A tyrosine on one strand of the target, an SRPBCC family protein from Arthrobacter, lay at the heart of the site, where a 74-residue minibinder met it from several sides. Every structure and binding outcome here was computed, and none was measured.

Target sequence: MHSFEAEALILAGTPTVWDILTDAGNYAVWESGIVAAHGDMVSGGRIRVQTRERSRKSLSVLVGLSEGKSMTWTYGLPLRLARVVRTFTLTDYSGVTYLAVKEKVTGPLRRLVHKSGPDASEALADFVEAVRFRAELLSFHLDGGVFPAAAPTGTSQRHGRQAPPFTVRSLQQSNFGR

Starting binder: KKFSEKLNKDWRLYIDKDDDGKLRIGVGPNTDDFSYDSAKYYQYFDASDRKKIRDFIRQIRKEVAAEDKKKKKK

Predicted structure:
């Protein structure tokens, strides 16, 4: 059995992240690595997913949903020759979402359906980062702002006065704790 | 219960929620056995402080990125 995992804290509410993950028709719009996805995005439903790496073949994915909390994608070959379970888990922290994506890959023919190279966790991390970018962009637009592009090293390379979150005031607030 | 995000090879952002629903967010070593006693810093937030929580996390990410740039210039 092979297992791969990635996670991030996303500065967007769980409804925003959930909508991105369950909006099958828009997977191709953002850097998900998926060029097309169609079908029934409901618990027990099936979607067909085409990835950039295997754009000539689609995967039939069984979907499990626990609304706003988790989603599973299950696919593979018959007779347990290959089985991939991808689990997406969302945890709310007062308007910040912790997203975890975990894959479990089993079966003797697993490489026919899953690219399980040494950097499979990196591929999941790229996916999670793309979800974060889109979610934070959408959340920022809903608040009436424009999500700034990641700045190069411009103004942040000044003499450091601009970003001292590590002041004595912050430590003093921790002393009011429990 | 306690969740975290790797910021770089040295530092990790930690977030958890106590029994009263208050959030504790901090920065500490990128290790499996992190304790807030070893945190570089941390702060408590009420659950209603959504903007303050997001601003604090943004500032953490910015500061860690600035430290990485300084190390890389060496």
């Amino acid at each position: 059995m092979h297992s791969f995992e990635a996670e991030a804290l996303i500065l967007a509410g769980t409804p925003t992240v959930w909508d991105i993950l369950t909006d099958a028709g828009n997977y191709a719009v953002w850097e998900s690595g998926i060029v097309a996805a169609h079908g029934d995005m409901v618990s027990g439903g099936r979607i067909r997913v085409q990835t950039r790496e295997r754009s000539r073949k689609s995967l039939s994915v069984l979907v499990g949903l626990s609304e706003g909390k988790s989603m599973t994608w299950t696919y593979g070959l018959p007779l347990r020759l290959a089985r991939v379970v991808r689990t997406f888990t969302l945890t709310d922290y007062s308007g910040v979402t912790y997203l975890a994506v975990k894959e479990k890959v089993t079966g003797p023919l697993r490489r026919l359906v899953h690219k399980s190279g040494p950097d499979a966790s990196e591929a999941l991390a790229d996916f999670v980062e793309a979800v974060r970018f889109r979610a934070e962009l959408l959340s920022f637009h809903l608040d009436g702002g424009v999500f700034p592009a990641a700045a190069p090293t411009g103004t942040s390379q000044r003499h450091g006065r601009q970003a001292p979150p590590f002041t004595v005031r912050s430590l003093q607030q921790s002393n009011f704790g429990r | 219960k306690k969740f975290s995000e790797k910021l770089n090879k040295d530092w990790r952002l930690y977030i958890d929620k106590d029994d009263d629903g208050k959030l504790r967010i901090g920065v500490g070593p990128n290790t499996d056995d992190f304790s807030y006693d070893s945190a570089k810093y941390y702060q408590y937030f009420d659950a209603s402080d959504r903007k303050k929580i997001r601003d604090f996390i943004r500032q953490i990410r910015k500061e860690v990125a600035a430290e990485d740039k300084k190390k890389k210039k060496k």

That tyrosine was Tyr93. Near it lay the target's Leu9, Leu11, Val96 and Tyr98, with Glu7, Arg132 and Glu136 supplying charge. Below, three-letter names denote target residues unless assigned to the binder. All substitutions were made in the binder, each time on the best design so far, the incumbent.

The first design changed alanine 47 to leucine, phenylalanine 56 to leucine and glutamate 67 to serine. The loop alanine's backbone had hydrogen-bonded to Ser94, while on the helix the phenylalanine had no lasting contact and the glutamate grazed Phe166. Predicted affinity fell. No reliable pose emerged, leaving the cause open.

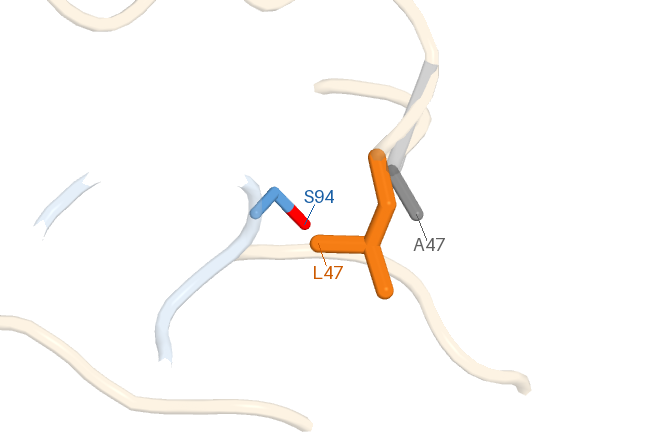
Alanine 47 to leucine near Ser94, overlaid on the earlier pose, with the old side chain gray, the new one orange and target residues blue. Here and below, any dashes link polar atoms that lie close in one sampled model; the discussion ignores those that don't recur across predictions.

Next came tyrosine 42 to leucine, arginine 61 to phenylalanine and glutamate 63 to alanine. The tyrosine had no regular partner, and the glutamate rested on Phe166. The helical arginine hydrogen-bonded to the Leu9 backbone, paired with Glu136 and lay against Arg132 despite their like charges. This was a poorer predicted binder, with an uncertain pose. Phenylalanine cannot make the arginine's polar bonds, which may have contributed.

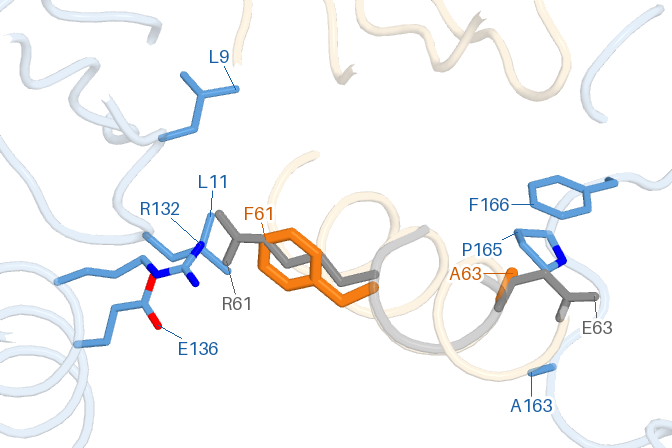
Arginine 61 to phenylalanine and glutamate 63 to alanine, overlaid on the earlier pose near Leu9, Arg132, Glu136 and Phe166.

On the first strand, phenylalanine 3 to histidine replaced a ring lying against Tyr93 and Tyr98. Predicted affinity rose sharply, and this design became the incumbent. Histidine kept both contacts, reached Thr91 and hydrogen-bonded to Tyr93. As the pose shifted, the backbone of the binder's Ser4 also bonded to Tyr98. A ring able to both pack and hydrogen-bond probably suited these hydroxyl-bearing neighbours.

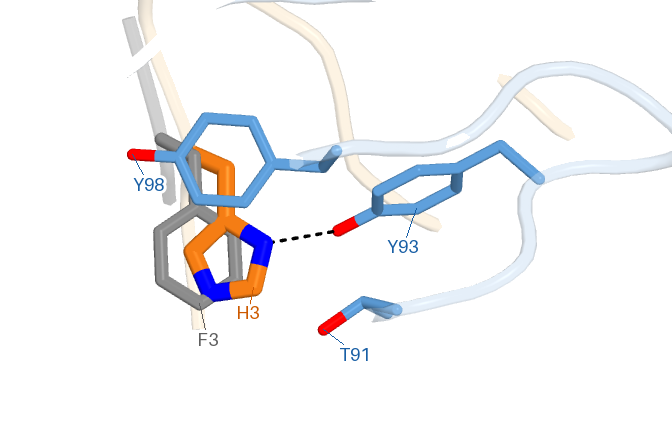
Phenylalanine 3 to histidine beside Thr91, Tyr93 and Tyr98.

Glutamate 5 to aspartate, isoleucine 15 to threonine and arginine 50 to aspartate were tried together. The glutamate had touched Ala8 and bonded to the Leu9 backbone, the second-strand isoleucine had contacted Leu9 and Tyr93, and the helical arginine had leaned on Ser94. Predicted affinity was much lower, and the binder could not be placed reliably. A smaller, polar residue at 15 may have weakened hydrophobic packing.

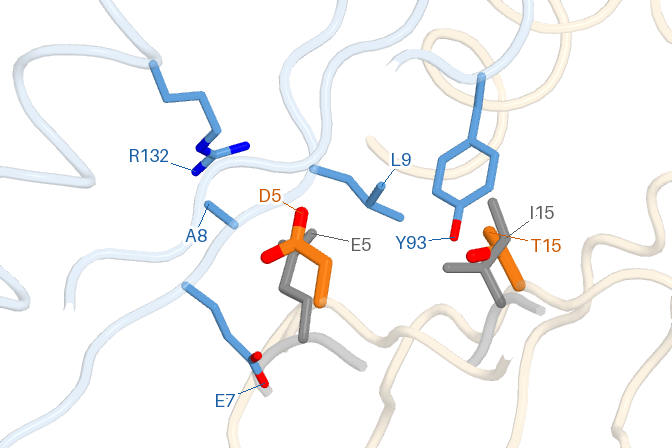
Glutamate 5 to aspartate and isoleucine 15 to threonine near Ala8, Leu9 and Tyr93.

Another design combined tyrosine 41 to isoleucine, isoleucine 53 to tyrosine and arginine 61 to tryptophan. Their respective partners had been Phe166, Ser94 and Val96 (lightly), and Leu9, Arg132 and Glu136. The set was expected to reduce affinity greatly. No dependable pose was found, so crowding by the new rings and loss of the arginine's bonds remained only possibilities.

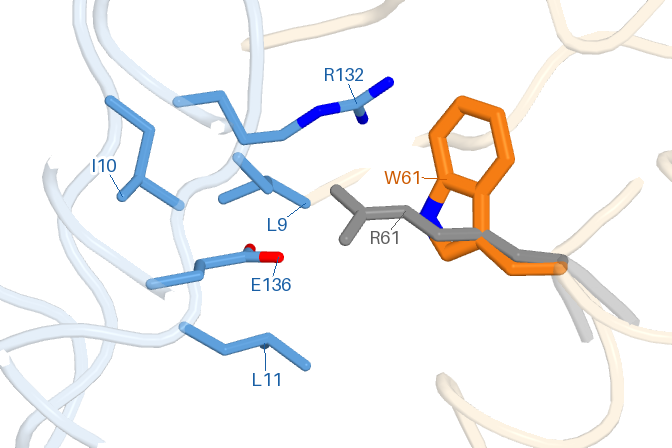
Arginine 61 to tryptophan, overlaid on the earlier pose near Leu9, Arg132 and Glu136.

Leucine 23 to alanine, arginine 58 to valine and glutamate 63 to aspartate shortened side chains that had met Tyr93, Leu11 and Phe166, respectively. The result was a poorer predicted binder. Alanine and aspartate lost their partners, and valine only brushed Leu11. Lost packing plausibly outweighed a new bond from the binder's Arg54 to the Leu11 backbone.

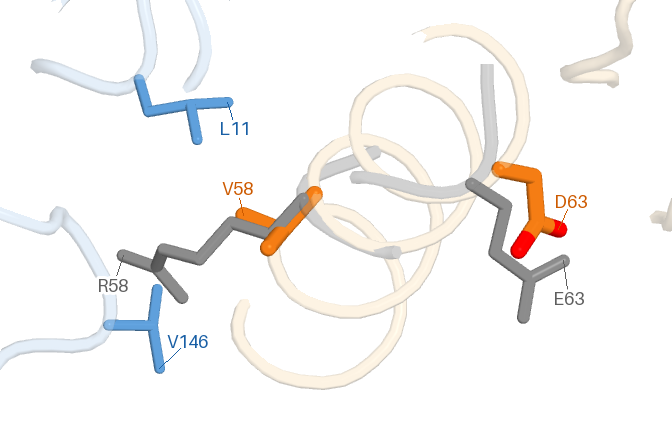
Arginine 58 to valine and glutamate 63 to aspartate, with Leu11 and Val146, the old binder overlaid on the new pose.

Lysine 40 to leucine altered a fourth-strand residue that skimmed Pro164 and Phe166 in the target's C-terminal stretch. Predicted affinity dropped. Leucine settled against Val168, Leu171 and Gln172, but the binder moved and its Ser4 lost the bond to Tyr98. The new packing may have come at the main site's expense.

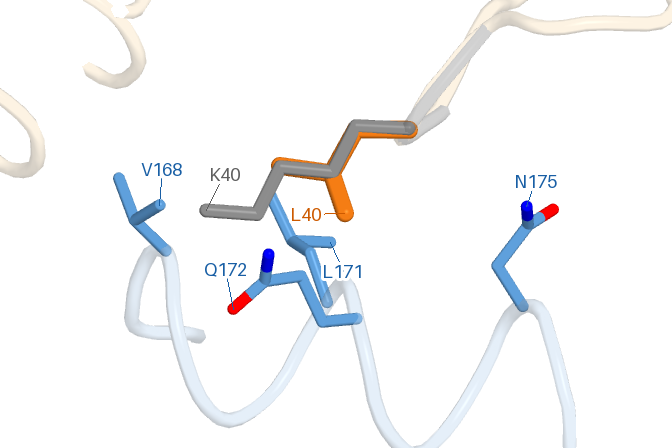
Lysine 40 to leucine near Val168, Leu171 and Gln172, the old binder overlaid on the new pose.

Next door, tyrosine 41 to phenylalanine removed the hydroxyl from a ring resting on Phe166. Predicted affinity was lower. The ring added Val168 and Leu171, while the shifted binder gained a backbone bond to Tyr93 and lost one to Ser94. Again, extra contact with the C-terminal stretch seemed a poor trade.

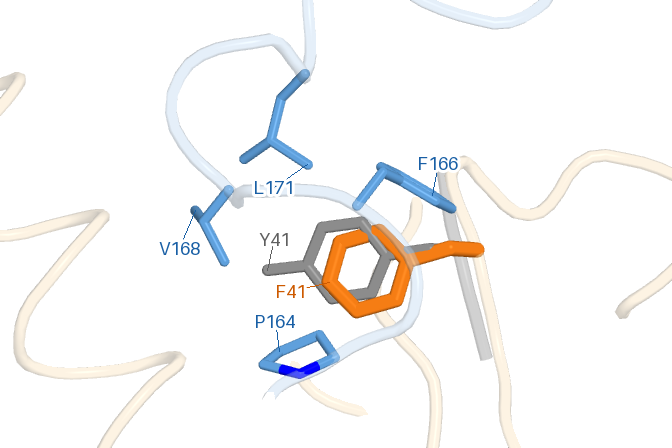
Tyrosine 41 to phenylalanine near Phe166, Val168 and Leu171, the old binder overlaid on the new pose.

Glutamate 5 to alanine, glutamine 43 to lysine and arginine 54 to lysine followed. The glutamate had engaged Ala8 and the Leu9 backbone, the glutamine had no stable contact, and the helical arginine had touched Leu11 and bonded to the Gly95 backbone. This was a better predicted binder, and all three substitutions entered the incumbent. Alanine nestled against Glu7, Ala8 and Leu9, lysine 54 kept Leu11 and formed a salt bridge with Asp143, and lysine 43 stayed unengaged. The binder's Arg61 also reached Leu11. The new ion pair or the removal of negative charge near Glu7 could have helped, but neither was tested alone.

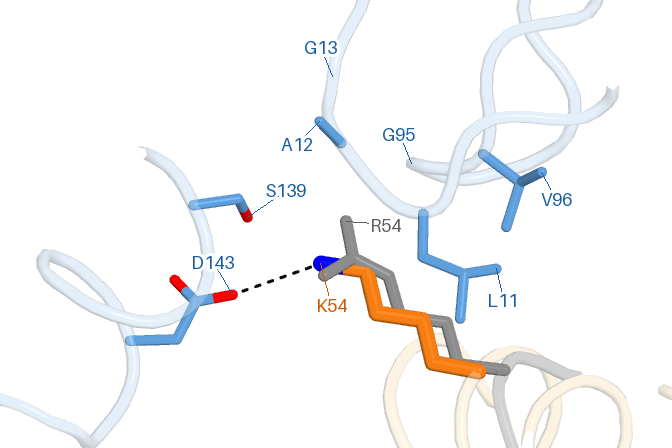
Arginine 54 to lysine near Leu11, Gly95 and Asp143.

Alanine 47 to proline changed the loop residue whose backbone bonded to Ser94. Predicted affinity was essentially unchanged, and the incumbent stayed. The bond survived, presumably because it did not depend on the side chain.

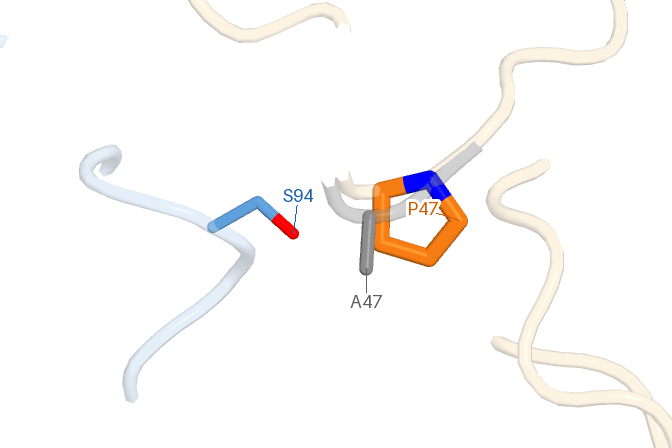
Alanine 47 to proline beside Ser94.

The next design carried leucine 13 to isoleucine, arginine 58 to phenylalanine and arginine 61 to serine. The first two had contacted Leu9 and Leu11, respectively, and arginine 61 had engaged both, plus Arg132 and Glu136. Predicted affinity fell steeply. Isoleucine and phenylalanine kept their partners, but serine merely grazed Arg132. The lost salt bridge and backbone bond were the likeliest causes, though not isolated.

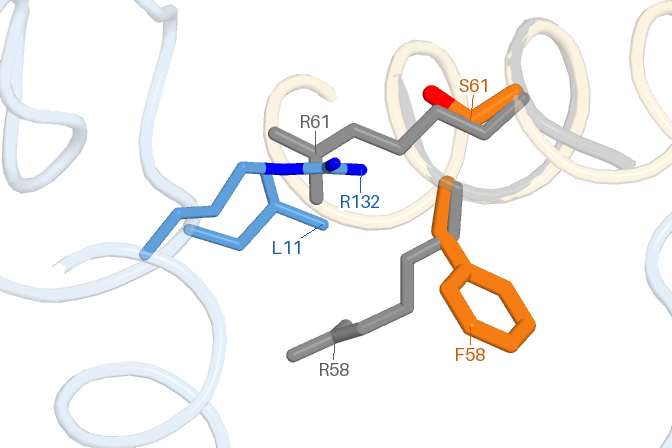
Arginine 61 to serine and arginine 58 to phenylalanine near Leu11 and Arg132, the old binder overlaid on the new pose.

Lysine 40 to leucine was then tried on the newer incumbent, where the lysine had no consistent contact. It was expected to reduce affinity. Leucine found Leu171, but the binder's Arg12 lost its salt bridge with Glu7. In both backgrounds, this leucine appeared to draw the binder away from a polar bond elsewhere.

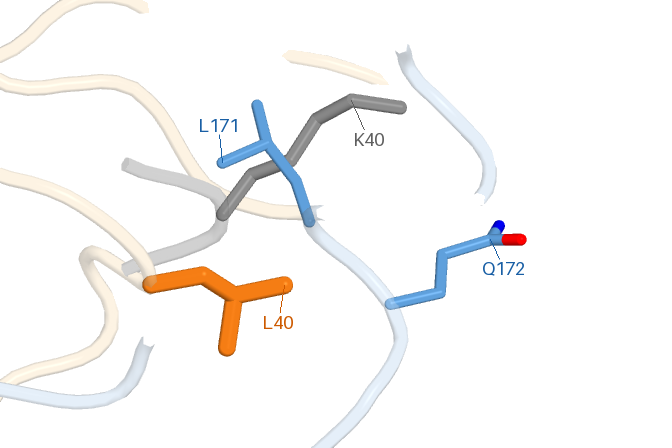
Lysine 40 to leucine near Leu171 and Gln172, the old binder overlaid on the new pose.

Glutamate 67 to tyrosine replaced a helical residue with no fixed partner. Predicted affinity held about level, so the incumbent remained. The tyrosine just reached Pro165 and the binder's Arg61 slipped off Leu11, both apparently minor changes.

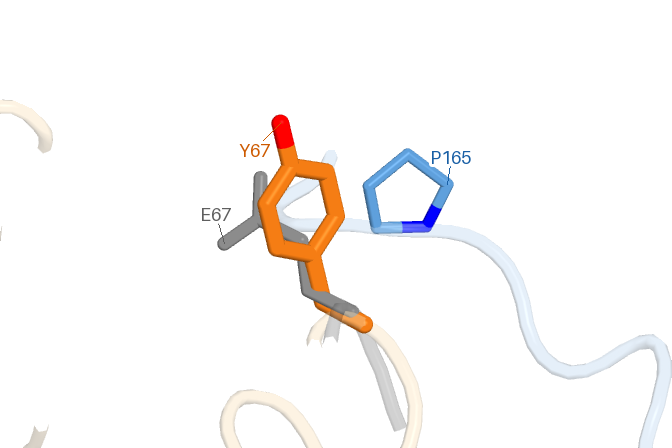
Glutamate 67 to tyrosine near Pro165, the old binder overlaid on the new pose.

Histidine 3 to leucine exchanged the ring that touched Thr91, Tyr93 and Tyr98 and hydrogen-bonded to Tyr93. This was a far poorer predicted binder. Leucine still met both tyrosines but, like the original phenylalanine, lacked the hydrogen bond and the Thr91 contact. Hydrophobic packing alone seemed insufficient here.

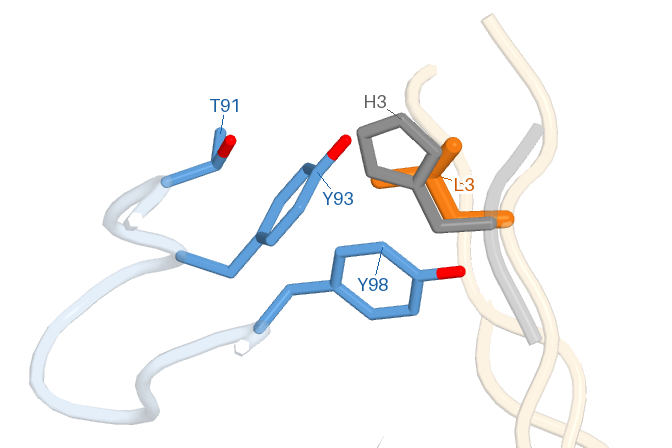
Histidine 3 to leucine beside Thr91, Tyr93 and Tyr98.

On the second strand came arginine 12 to glutamate, leucine 13 to phenylalanine and isoleucine 15 to methionine. The arginine had paired with Glu7, the other two had touched Leu9, and the isoleucine had also met Tyr93. Predicted affinity declined. The hydrophobic contacts persisted, and methionine added Tyr98, but the salt bridges to Glu7 and, from the binder's Lys54, to Asp143 disappeared. Those losses probably outweighed the added packing.

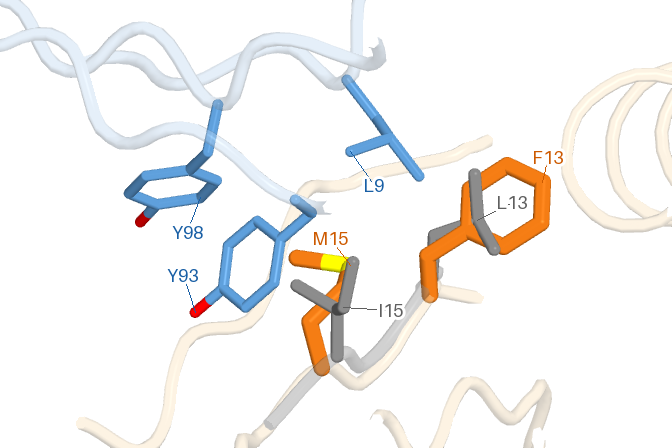
Isoleucine 15 to methionine and leucine 13 to phenylalanine near Leu9, Tyr93 and Tyr98, the old binder overlaid on the new pose.

Isoleucine 15 to leucine moved a single branch in the side chain contacting Leu9 and Tyr93. Predicted affinity was far lower. Both contacts remained, but the pose changed and the binder's Ile57 left Val96. Isoleucine's exact shape, or its preference for strands, may have mattered.

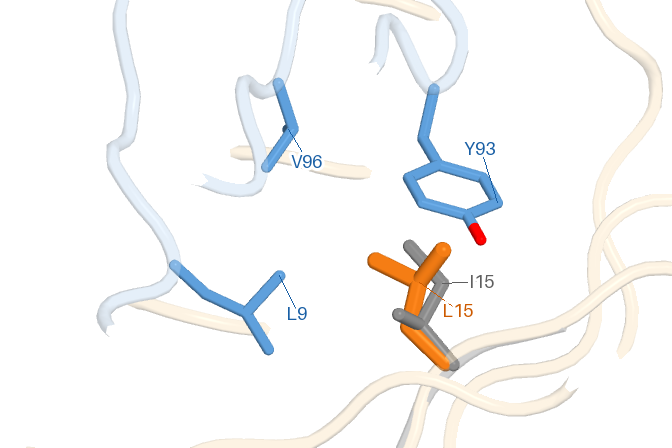
Isoleucine 15 to leucine near Leu9, Tyr93 and Val96, the old binder overlaid on the new pose.

Leucine 23 to phenylalanine, alanine 47 to glycine and arginine 50 to phenylalanine were combined. The third-strand leucine had lain against Tyr93, and the other two had engaged Ser94. Together they were expected to reduce affinity substantially. All those contacts survived, and phenylalanine 23 added Ser94, so the contacts did not explain the result.

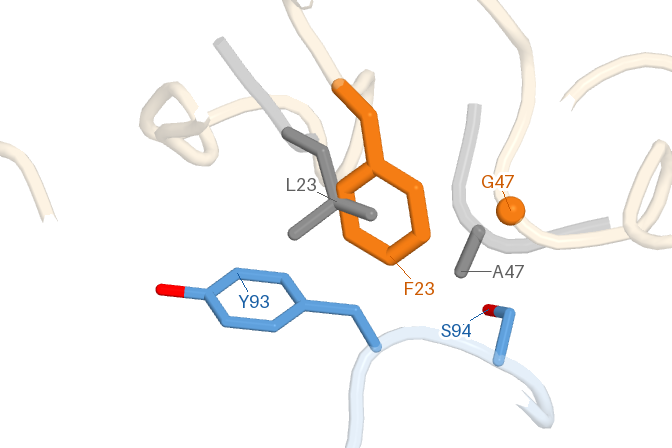
Leucine 23 to phenylalanine and alanine 47 to glycine beside Tyr93 and Ser94.

Histidine 3 to isoleucine came with isoleucine 15 to phenylalanine and arginine 58 to leucine. The histidine had engaged Thr91 and both tyrosines, the isoleucine Leu9 and Tyr93, and the arginine Leu11. Predicted affinity fell a long way. The new residues kept most partners, but position 3 lost Thr91 and its hydrogen bond, while the binder's Leu23 left Tyr93 and its Ile57 left Val96. Given the single substitutions at 3 and 15, either position could have been responsible.

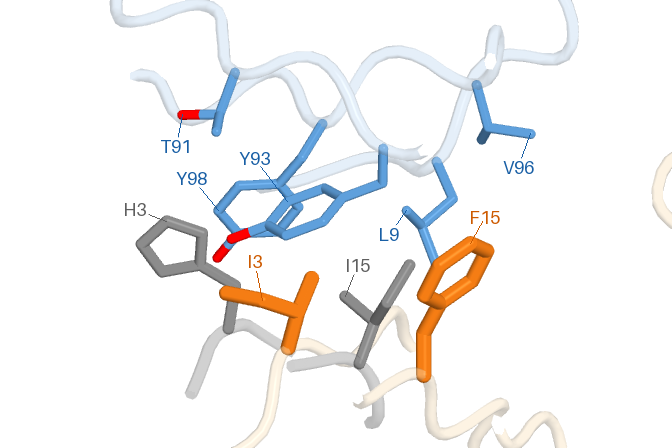
Histidine 3 to isoleucine and isoleucine 15 to phenylalanine near Leu9, Thr91, Tyr93, Val96 and Tyr98.

The best design overall therefore carried phenylalanine 3 to histidine, glutamate 5 to alanine, glutamine 43 to lysine and arginine 54 to lysine. It was a much better predicted binder than the start, with a confidently modelled interface.

Final binder: KKHSAKLNKDWRLYIDKDDDGKLRIGVGPNTDDFSYDSAKYYKYFDASDRKKIKDFIRQIRKEVAAEDKKKKKK

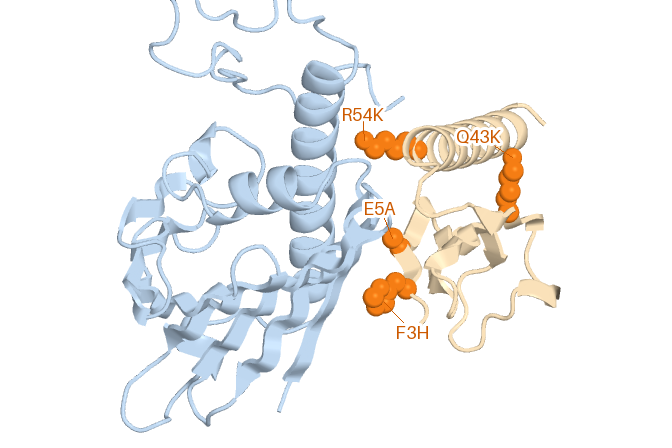
The final complex, with the target pale blue, the binder pale orange and side chains differing from the start as orange spheres.

The predictions favored, most clearly, histidine at binder position 3, packing among Thr91, Tyr93 and Tyr98 and hydrogen-bonding to Tyr93, and isoleucine at 15 against Leu9 and Tyr93. The best design completed this patch with a small alanine at 5, leucines at 13 and 23, and isoleucine at 57 against Leu11 and Val96. Around it, on evidence from combined substitutions, the predictions favored long positive side chains: arginine 12 for Glu7, lysine 54 for Asp143, arginine 58 along Leu11, and arginine 61 for Glu136 and the Leu9 backbone. Position 47 reached Ser94 through its backbone and tolerated proline. The predictions argued against purely hydrophobic residues at 3, reshaping 15, giving up the salt bridges, and making 40 or 41 more hydrophobic toward the target's C-terminal stretch.